Mutations in an antibody Fv modelled against a Herpetosiphon ACT domain-containing protein

A helix-borne tryptophan, flanked by a proline and several arginines, marks the site on this ACT domain-containing protein from Herpetosiphon. Neighbouring strands and loops complete the surface. All structures and binding effects are computational predictions, with no experimental measurements behind them.

Target: MAVDSSAFIVVPVEATVPVLWRAMRSIRTSLNITRIYWHPDEHVRDGCHFRLEVPVAQLHDPATARGRIQSILVDHGAALL

Starting Fv: VH: QVQLQQSGPGLVKPSGTLSLTCAVSGASISSEDYWSWVRQSPGRGLEWIGGIFLLRLKLYSPSLKSRVTMSVDQPKNQFSLHLTSVTAADTAVYYCARFGEYSYYWGQGTLVTVSS VL: DIQLTQSPSSLSVSVGDRVTITCRASQAISDDFAWYQQKPGKAPKLLLYAVDSLGSGVPSRFSGSGSGTDFTLTISSLQPEDFATYYCQHSDNRLFFGGGTKVEIK

Co-folded model of the target and the binder:
């Protein structure tokens, strides 16, 4: 299986939109990035399941970024999927 | 500066379809904000109808879900409301709105009257 | 489904009065909670978001407090431009609005 070594770290989450917005703001500040993309999960269309896409090119330390993103999400009340 | 400009008929016959459009300037409709419709009638407060984010995730009020649709015209930077099978109970001022992390923008409001 | 109940439904007050409006949720809610001011013929205007954060250009005489089920809007010294209807609002992917509180001149 070819891993998509795309421009993004993809993190699936369960959260309400307000929770997701607060968490994304904290991620942008903590990782010093300007933009996070987010999309509804196409398999679960309940308004609470999203995929976050964090641009790798903006990351100072990509190797630790996934763990830091996940920790911030959980701290704001999102559930990792 | 974000502005929301509403258009559409202010008079609709019973059993007809209420159709309103919200034209957005100063921001792209493809932004990650929540693009919503809210209505307000005499004696009632504000009532959420539904909304769209990311151009495709649509959420509707359970009480209106069977009669409401919303759409986006991305080339025109507009989003629209359609409410079918209207009755006098649907007479209200209708607002489009953009809700974001820190910013809340509302259209000017459109009084829609359902009358013979 | 969350219901927001405002009290009082109306107030008759004078310029300079301290005004307190309460909003009670039918169950505990997050701090995704806002207050709006609405004048006749106008769309609602954001006053406070996140319980106690002032909206852009909103005077400091407006303040908010609360958590869980009980939230309060306070106007420390009412000004002539503050006669309006006030609404509370909670967001949980859907929007829930209180029934409003009309603040009018005594």
């Amino acid at each position: 299986m070819a891993v998509d070594s795309s421009a993004f770290i993809v993190v699936p989450v369960e959260a309400t939109v307000p929770v997701l917005w607060r968490a994304m703001r904290s991620i942008r500040t903590s990782l010093n990035i300007t933009r996070i993309y987010w999309h509804p999960d196409e398999h679960v269309r309940d308004g609470c399941h999203f995929r976050l896409e964090v641009p790798v090119a903006q990351l100072h330390d990509p190797a630790t970024a996934r763990g830091r993103i996940q920790s911030i999400l959980v701290d704001h009340g999102a559930a990792l999927l | 500066q974000v502005q929301l400009q509403q258009s559409g008929p202010g008079l609709v016959k019973p059993s007809g379809t209420l159709s309103l459009t919200c034209a957005v300037s100063g921001a792209s409709i493809s932004s990650e904000d929540y693009w919503s419709w809210v209505r307000q009638s005499p004696g009632r407060g504000l009532e959420w109808i539904g909304g769209i984010f990311l151009l495709r995730l649509k959420l509707y009020s359970p009480s209106l879900k069977s009669r409401v649709t919303m759409s986006v015209d991305q080339p025109k930077n507009q989003f629209s409301l359609h409410l079918t099978s209207v009755t006098a109970a649907d007479t209200a001022v209708y607002y489009c709105a953009r809700f974001g992390e820190y910013s809340y923008y509302w259209g000017q409001g459109t009084l829609v009257t359902v009358s013979s | 489904d969350i219901q927001l109940t405002q009290s009082p439904s109306s107030l008759s007050v004078s310029v300079g009065d301290r005004v307190t409006i309460t909003c009670r949720a039918s169950q505990a809610i997050s701090d995704d909670f806002a207050w709006y001011q609405q004048k006749p013929g106008k769309a609602p205007k954001l006053l406070l978001y996140a319980v106690d954060s002032l909206g852009s250009g909103v005077p400091s005489r407006f303040s908010g407090s609360g958590s869980g089920t009980d939230f309060t809007l306070t106007i420390s010294s009412l000004q002539p431009e503050d006669f309006a209807t006030y609404y509370c609002q909670h967001s949980d992917n859907r929007l829930f609005f209180g029934g409003g509180t009309k603040v009018e001149i005594k």

Numbering is sequential along each chain. Binder residues are labelled heavy-chain or light-chain, and all others belong to the target. Each design is made from and compared with the template, the best design up to that point.

1. The light-chain Asp32Tyr and Ser91Leu variant is predicted to engage the target more strongly than the starting Fv. Light-chain Tyr32 gives up the aspartate's salt bridge to Arg22, keeps Pro18 and reaches Trp21. Light-chain Leu91 packs against Pro18 and Trp21, where serine only grazes the proline. Covering these rings with nonpolar side chains probably outweighs the lost charge pair, though the mutations are not tested separately. This design becomes the template.

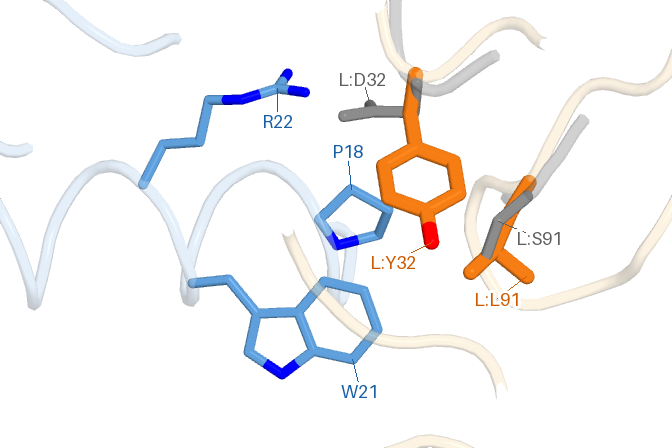
Light-chain Asp32Tyr and Ser91Leu beside Pro18, Trp21 and Arg22, with old side chains gray, new ones orange and target residues blue. Each close-up shows one of several predicted models, with close polar atoms joined by dashes; the text goes by what most predictions agree on, which may be fewer bonds.

2. The heavy-chain Phe53Trp and Leu54Glu variant is expected to bind less avidly than the template. Heavy-chain Trp53 keeps Val17 and adds Pro18 but leaves Trp38 and Phe50. Heavy-chain Glu54 contacts and hydrogen-bonds to Trp38 but loses Pro40 and Phe50. Both retreat from a hydrophobic patch on the strands, so either could be responsible. The template stands.

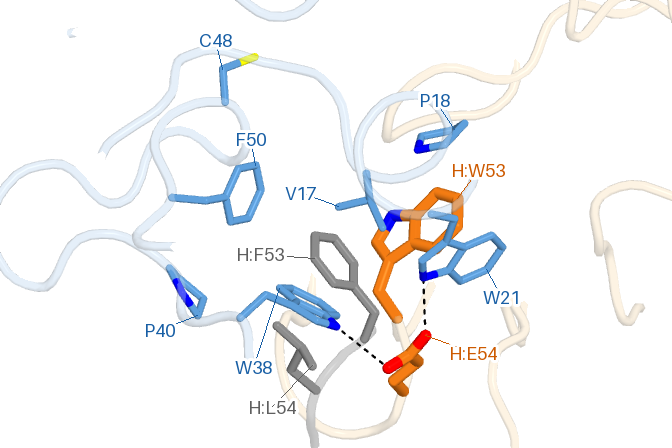
Heavy-chain Phe53Trp and Leu54Glu with Val17, Pro18, Trp38, Pro40 and Phe50.

3. Under heavy-chain Gly100Asn and light-chain Leu91Gln, predicted affinity moves downward. Heavy-chain residue 100 only brushes Trp21 in either form. Light-chain Gln91 makes marginal contact with Pro18 and Trp21, where leucine packs against both, suggesting that a polar amide suits these rings poorly. Neither mutation is kept.

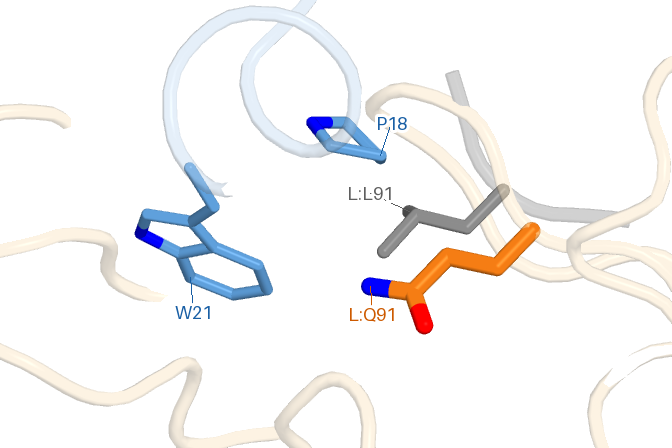
Light-chain Leu91Gln beside Pro18 and Trp21.

4. The heavy-chain Leu54Thr variant engages the target less strongly than the template in the model. Leucine in this CDR-H2 position lies against Trp38, Pro40 and Phe50, while threonine just reaches Trp38. The shorter, more polar side chain apparently cannot fill the patch, and leucine stays.

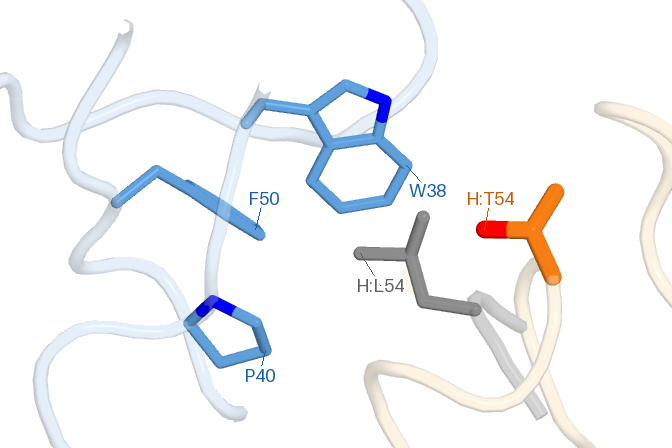
Heavy-chain Leu54Thr with Trp38, Pro40 and Phe50.

5. The heavy-chain Gly100Asn variant is predicted to bind about as well as the template, which is retained. Both glycine and asparagine sit at the fringe of Trp21. This neutral result points to light-chain Leu91Gln as the cause of the decline in design 3.

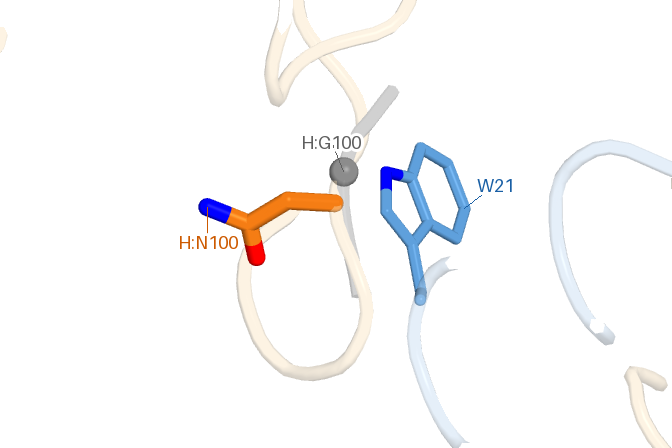
Heavy-chain Gly100Asn beside Trp21.

6. With heavy-chain Glu32Trp and Glu101Asp, computed affinity falls. Heavy-chain Trp32 keeps the backbone hydrogen bond to Trp21 and adds packing on Met24, but loses the glutamate's hydrogen bond to Trp38. The shorter heavy-chain Asp101 retains the Arg25 salt bridge yet no longer packs along Arg22 and Arg25. Either loss may matter, and both glutamates remain in the template.

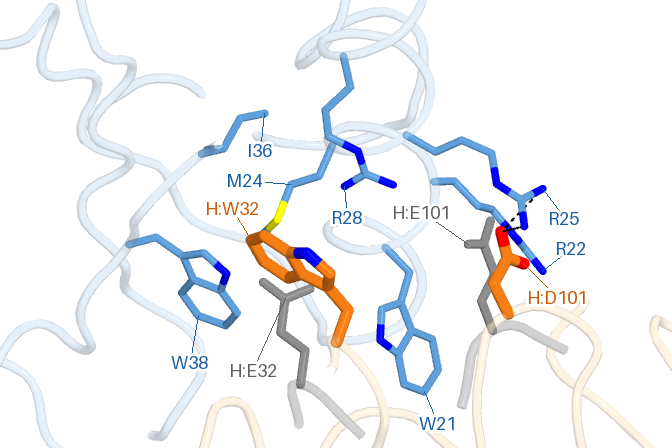
Heavy-chain Glu32Trp and Glu101Asp with Trp21, Arg22, Met24, Arg25 and Trp38.

7. The variant combining heavy-chain Gly100Asn with light-chain Asp31Asn and Tyr32Glu is predicted to engage the target less strongly than the template. Light-chain Asn31 loses the aspartate's salt bridge to Arg22. Light-chain Glu32 takes over that pairing and keeps Pro18, but uncovers Trp21. Since heavy-chain Gly100Asn is neutral alone, the light-chain pair is the likelier cause, in effect moving a salt bridge at the cost of aromatic packing. The design is set aside.

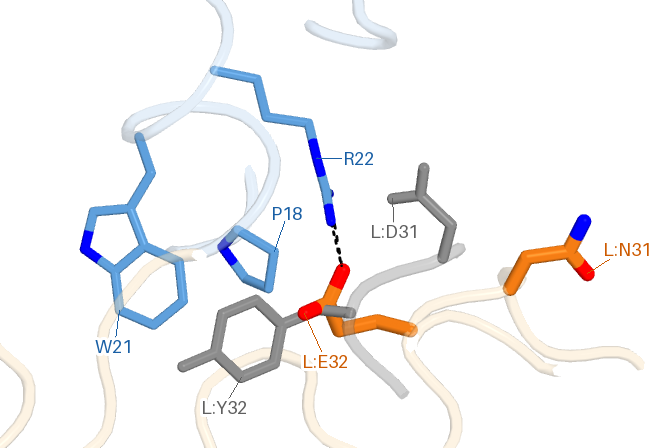
Light-chain Tyr32Glu and Asp31Asn with Pro18, Trp21 and Arg22.

8. The heavy-chain Leu57Ile and Phe99Tyr variant is expected to bind less avidly than the template. Heavy-chain Ile57 keeps Pro40 and Phe50 and adds Trp38, while heavy-chain Tyr99 loses only the phenylalanine's faint contact with Trp21. These contacts do not explain the decline. The template is unchanged.

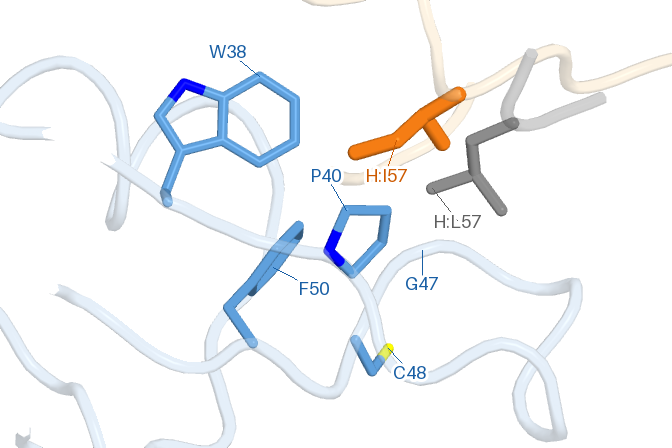
Heavy-chain Leu57Ile with Trp38, Pro40 and Phe50.

9. Under heavy-chain Asp33Leu, predicted affinity drops sharply, and the complex cannot be placed with confidence. The aspartate has little contact with the target, only skimming Trp21. It may instead support the shape of CDR-H1, but the contacts cannot establish this. Aspartate is retained.

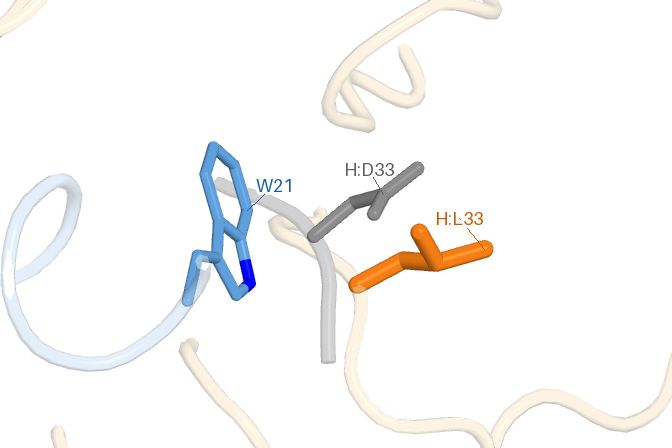
Heavy-chain Asp33Leu beside Trp21.

10. The variant carrying heavy-chain Asp33Tyr and Glu101Gln with light-chain Asp92Ser is modelled as engaging the target less strongly than the template. Heavy-chain Tyr33 stays peripheral to Trp21. Heavy-chain Gln101 keeps Arg22 but loses the Arg25 salt bridge and the packing on Trp21 and Arg25. Light-chain Ser92 leaves Thr16 for glancing contacts with Val17 and Pro18. Removing acids near an arginine-rich helix is plausibly unfavourable, but no mutation is isolated. None is kept.

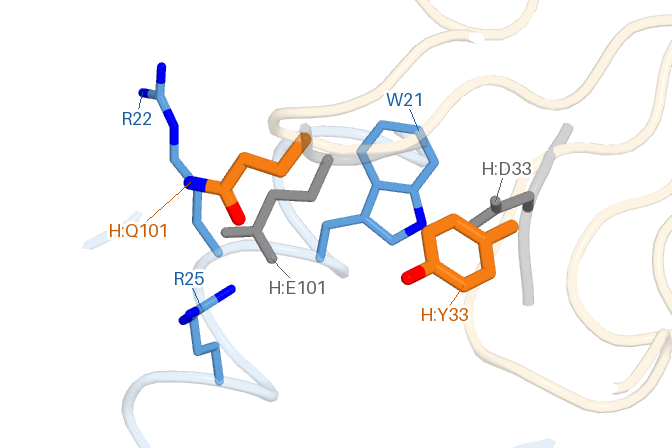
Heavy-chain Glu101Gln and Asp33Tyr with Trp21, Arg22 and Arg25.

11. The heavy-chain Arg56Glu variant is predicted to bind more avidly than the template. Both side chains pack against Pro40, and the mutation removes a salt bridge to Glu42, so the direct contacts do not account for the gain. Elsewhere, heavy-chain Glu32 reaches Met24 and light-chain Asp92 forms a backbone-to-backbone hydrogen bond with Val17. An acid may better suit the site's many arginines. This design becomes the template.

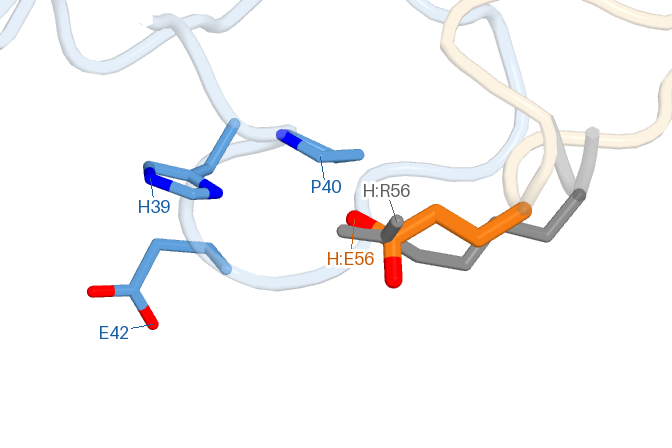
Heavy-chain Arg56Glu with His39, Pro40 and Glu42.

12. Under heavy-chain Ser28Pro, Phe53Leu and Gly100Asn, predicted affinity moves upward. Heavy-chain residue 28 makes no lasting target contact in either form, and residue 100 remains marginal to Trp21. Heavy-chain Leu53 holds Val17 and Phe50 and adds Trp38, which the phenylalanine misses in this template. Leucine may fit the patch better, although proline could also help by stiffening CDR-H1. All three mutations pass into the new template.

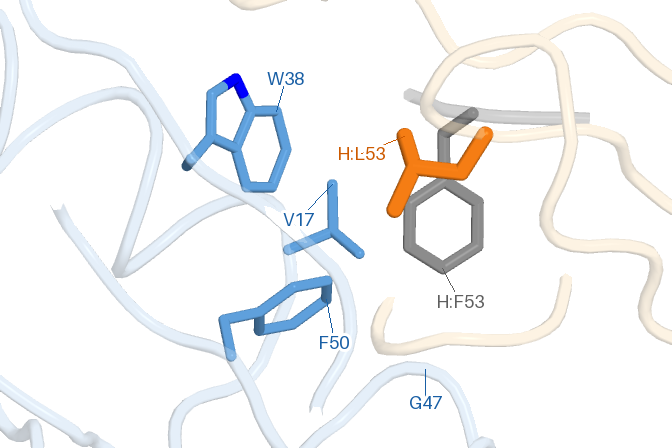
Heavy-chain Phe53Leu with Val17, Trp38 and Phe50.

13. The variant with heavy-chain Leu54Arg and light-chain Leu91Phe and Asn93Val is predicted to engage the target less strongly than the template. Heavy-chain Arg54 keeps Trp38 and Pro40 and hydrogen-bonds to the Trp38 backbone, but loses His39 and Phe50. Light-chain Phe91 keeps Pro18 and Trp21 and adds Val17. Light-chain Val93 gains Val17 but forfeits Cys48 and the hydrogen bond to the Asp46 backbone. The lost Phe50 contact echoes designs 2 and 4, though the cause is not isolated. The template stands.

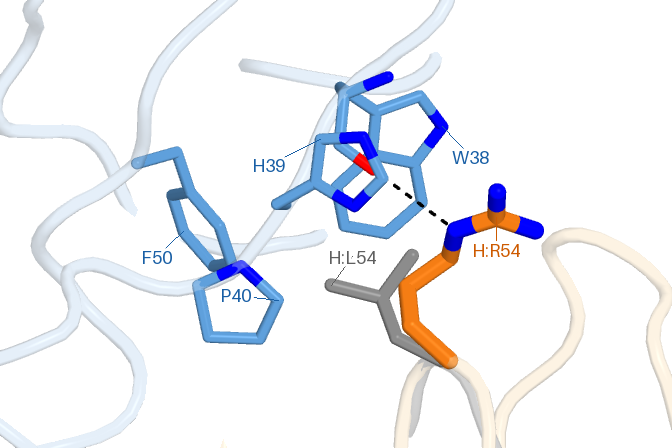
Heavy-chain Leu54Arg with Trp38, His39, Pro40 and Phe50.

14. The heavy-chain Leu59His variant is expected to bind far less avidly than the template. Leucine rests against the loop residues Asp46 and Gly47. Histidine keeps Gly47 and hydrogen-bonds to its backbone but loses Asp46. A rigid, polar ring may fit this loop poorly, although the contact change is small for so large an effect. Leucine stays.

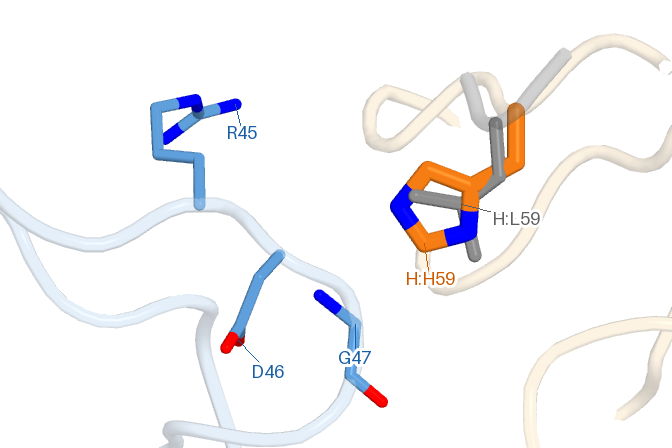
Heavy-chain Leu59His with Arg45, Asp46 and Gly47.

15. With light-chain Leu91Thr, computed affinity falls steeply. Threonine scarcely reaches Pro18 and leaves Trp21 altogether. The backbone hydrogen bond from heavy-chain Glu32 to Trp21 also disappears, as do the contacts of heavy-chain Leu54 with Phe50 and heavy-chain Glu56 with Arg45. Leucine here may therefore help seat the whole Fv, and it is retained.

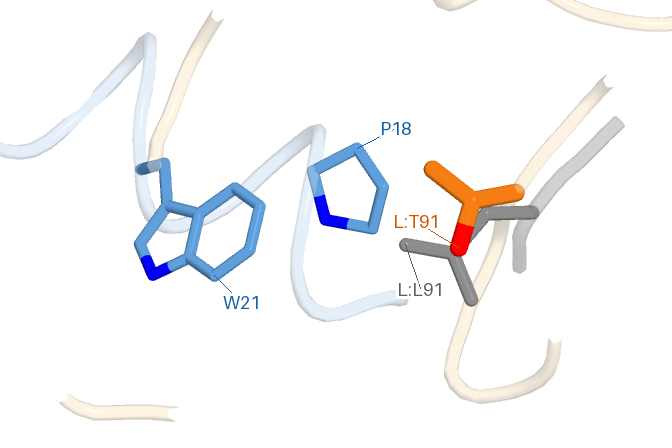
Light-chain Leu91Thr beside Pro18 and Trp21.

Design 12 is the best overall, with a confidently modelled interface and far stronger predicted binding than the starting Fv. It carries heavy-chain Ser28Pro, Phe53Leu, Arg56Glu and Gly100Asn, and light-chain Asp32Tyr and Ser91Leu.

Final Fv: VH: QVQLQQSGPGLVKPSGTLSLTCAVSGAPISSEDYWSWVRQSPGRGLEWIGGILLLELKLYSPSLKSRVTMSVDQPKNQFSLHLTSVTAADTAVYYCARFNEYSYYWGQGTLVTVSS VL: DIQLTQSPSSLSVSVGDRVTITCRASQAISDYFAWYQQKPGKAPKLLLYAVDSLGSGVPSRFSGSGSGTDFTLTISSLQPEDFATYYCQHLDNRLFFGGGTKVEIK

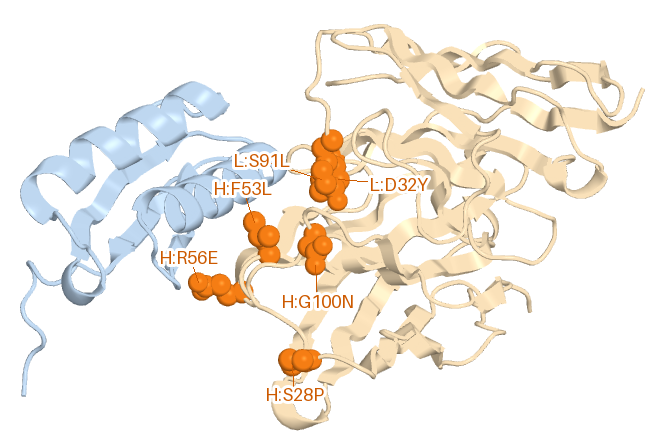
The final complex, with the target pale blue, the binder pale orange and side chains that differ from the start shown as orange spheres.

The predictions favor a binder that covers two hydrophobic patches and places acids around them. Pro18 and Trp21 call for substantial, largely nonpolar side chains, supplied by light-chain Tyr32 and Leu91, with heavy-chain Tyr34 also on Trp21. The patch formed by Val17, Trp38, Pro40 and Phe50 suits leucines at heavy-chain positions 53 and 54, with heavy-chain Leu57 adjoining them at Pro40. The Asp46–Gly47 loop is met by heavy-chain Leu59 and by a hydrogen bond from light-chain Asn93. At the rim, light-chain Asp31 pairs with Arg22, heavy-chain Glu101 with Arg25, and heavy-chain Glu56 with Arg45.

The predictions disfavor short or polar residues at light-chain position 91 and heavy-chain position 54, histidine at heavy-chain position 59, and leucine in place of heavy-chain Asp33, despite that residue's slight contact. Designs that trade hydrophobic packing for a new hydrogen bond or salt bridge generally fare worse in these models.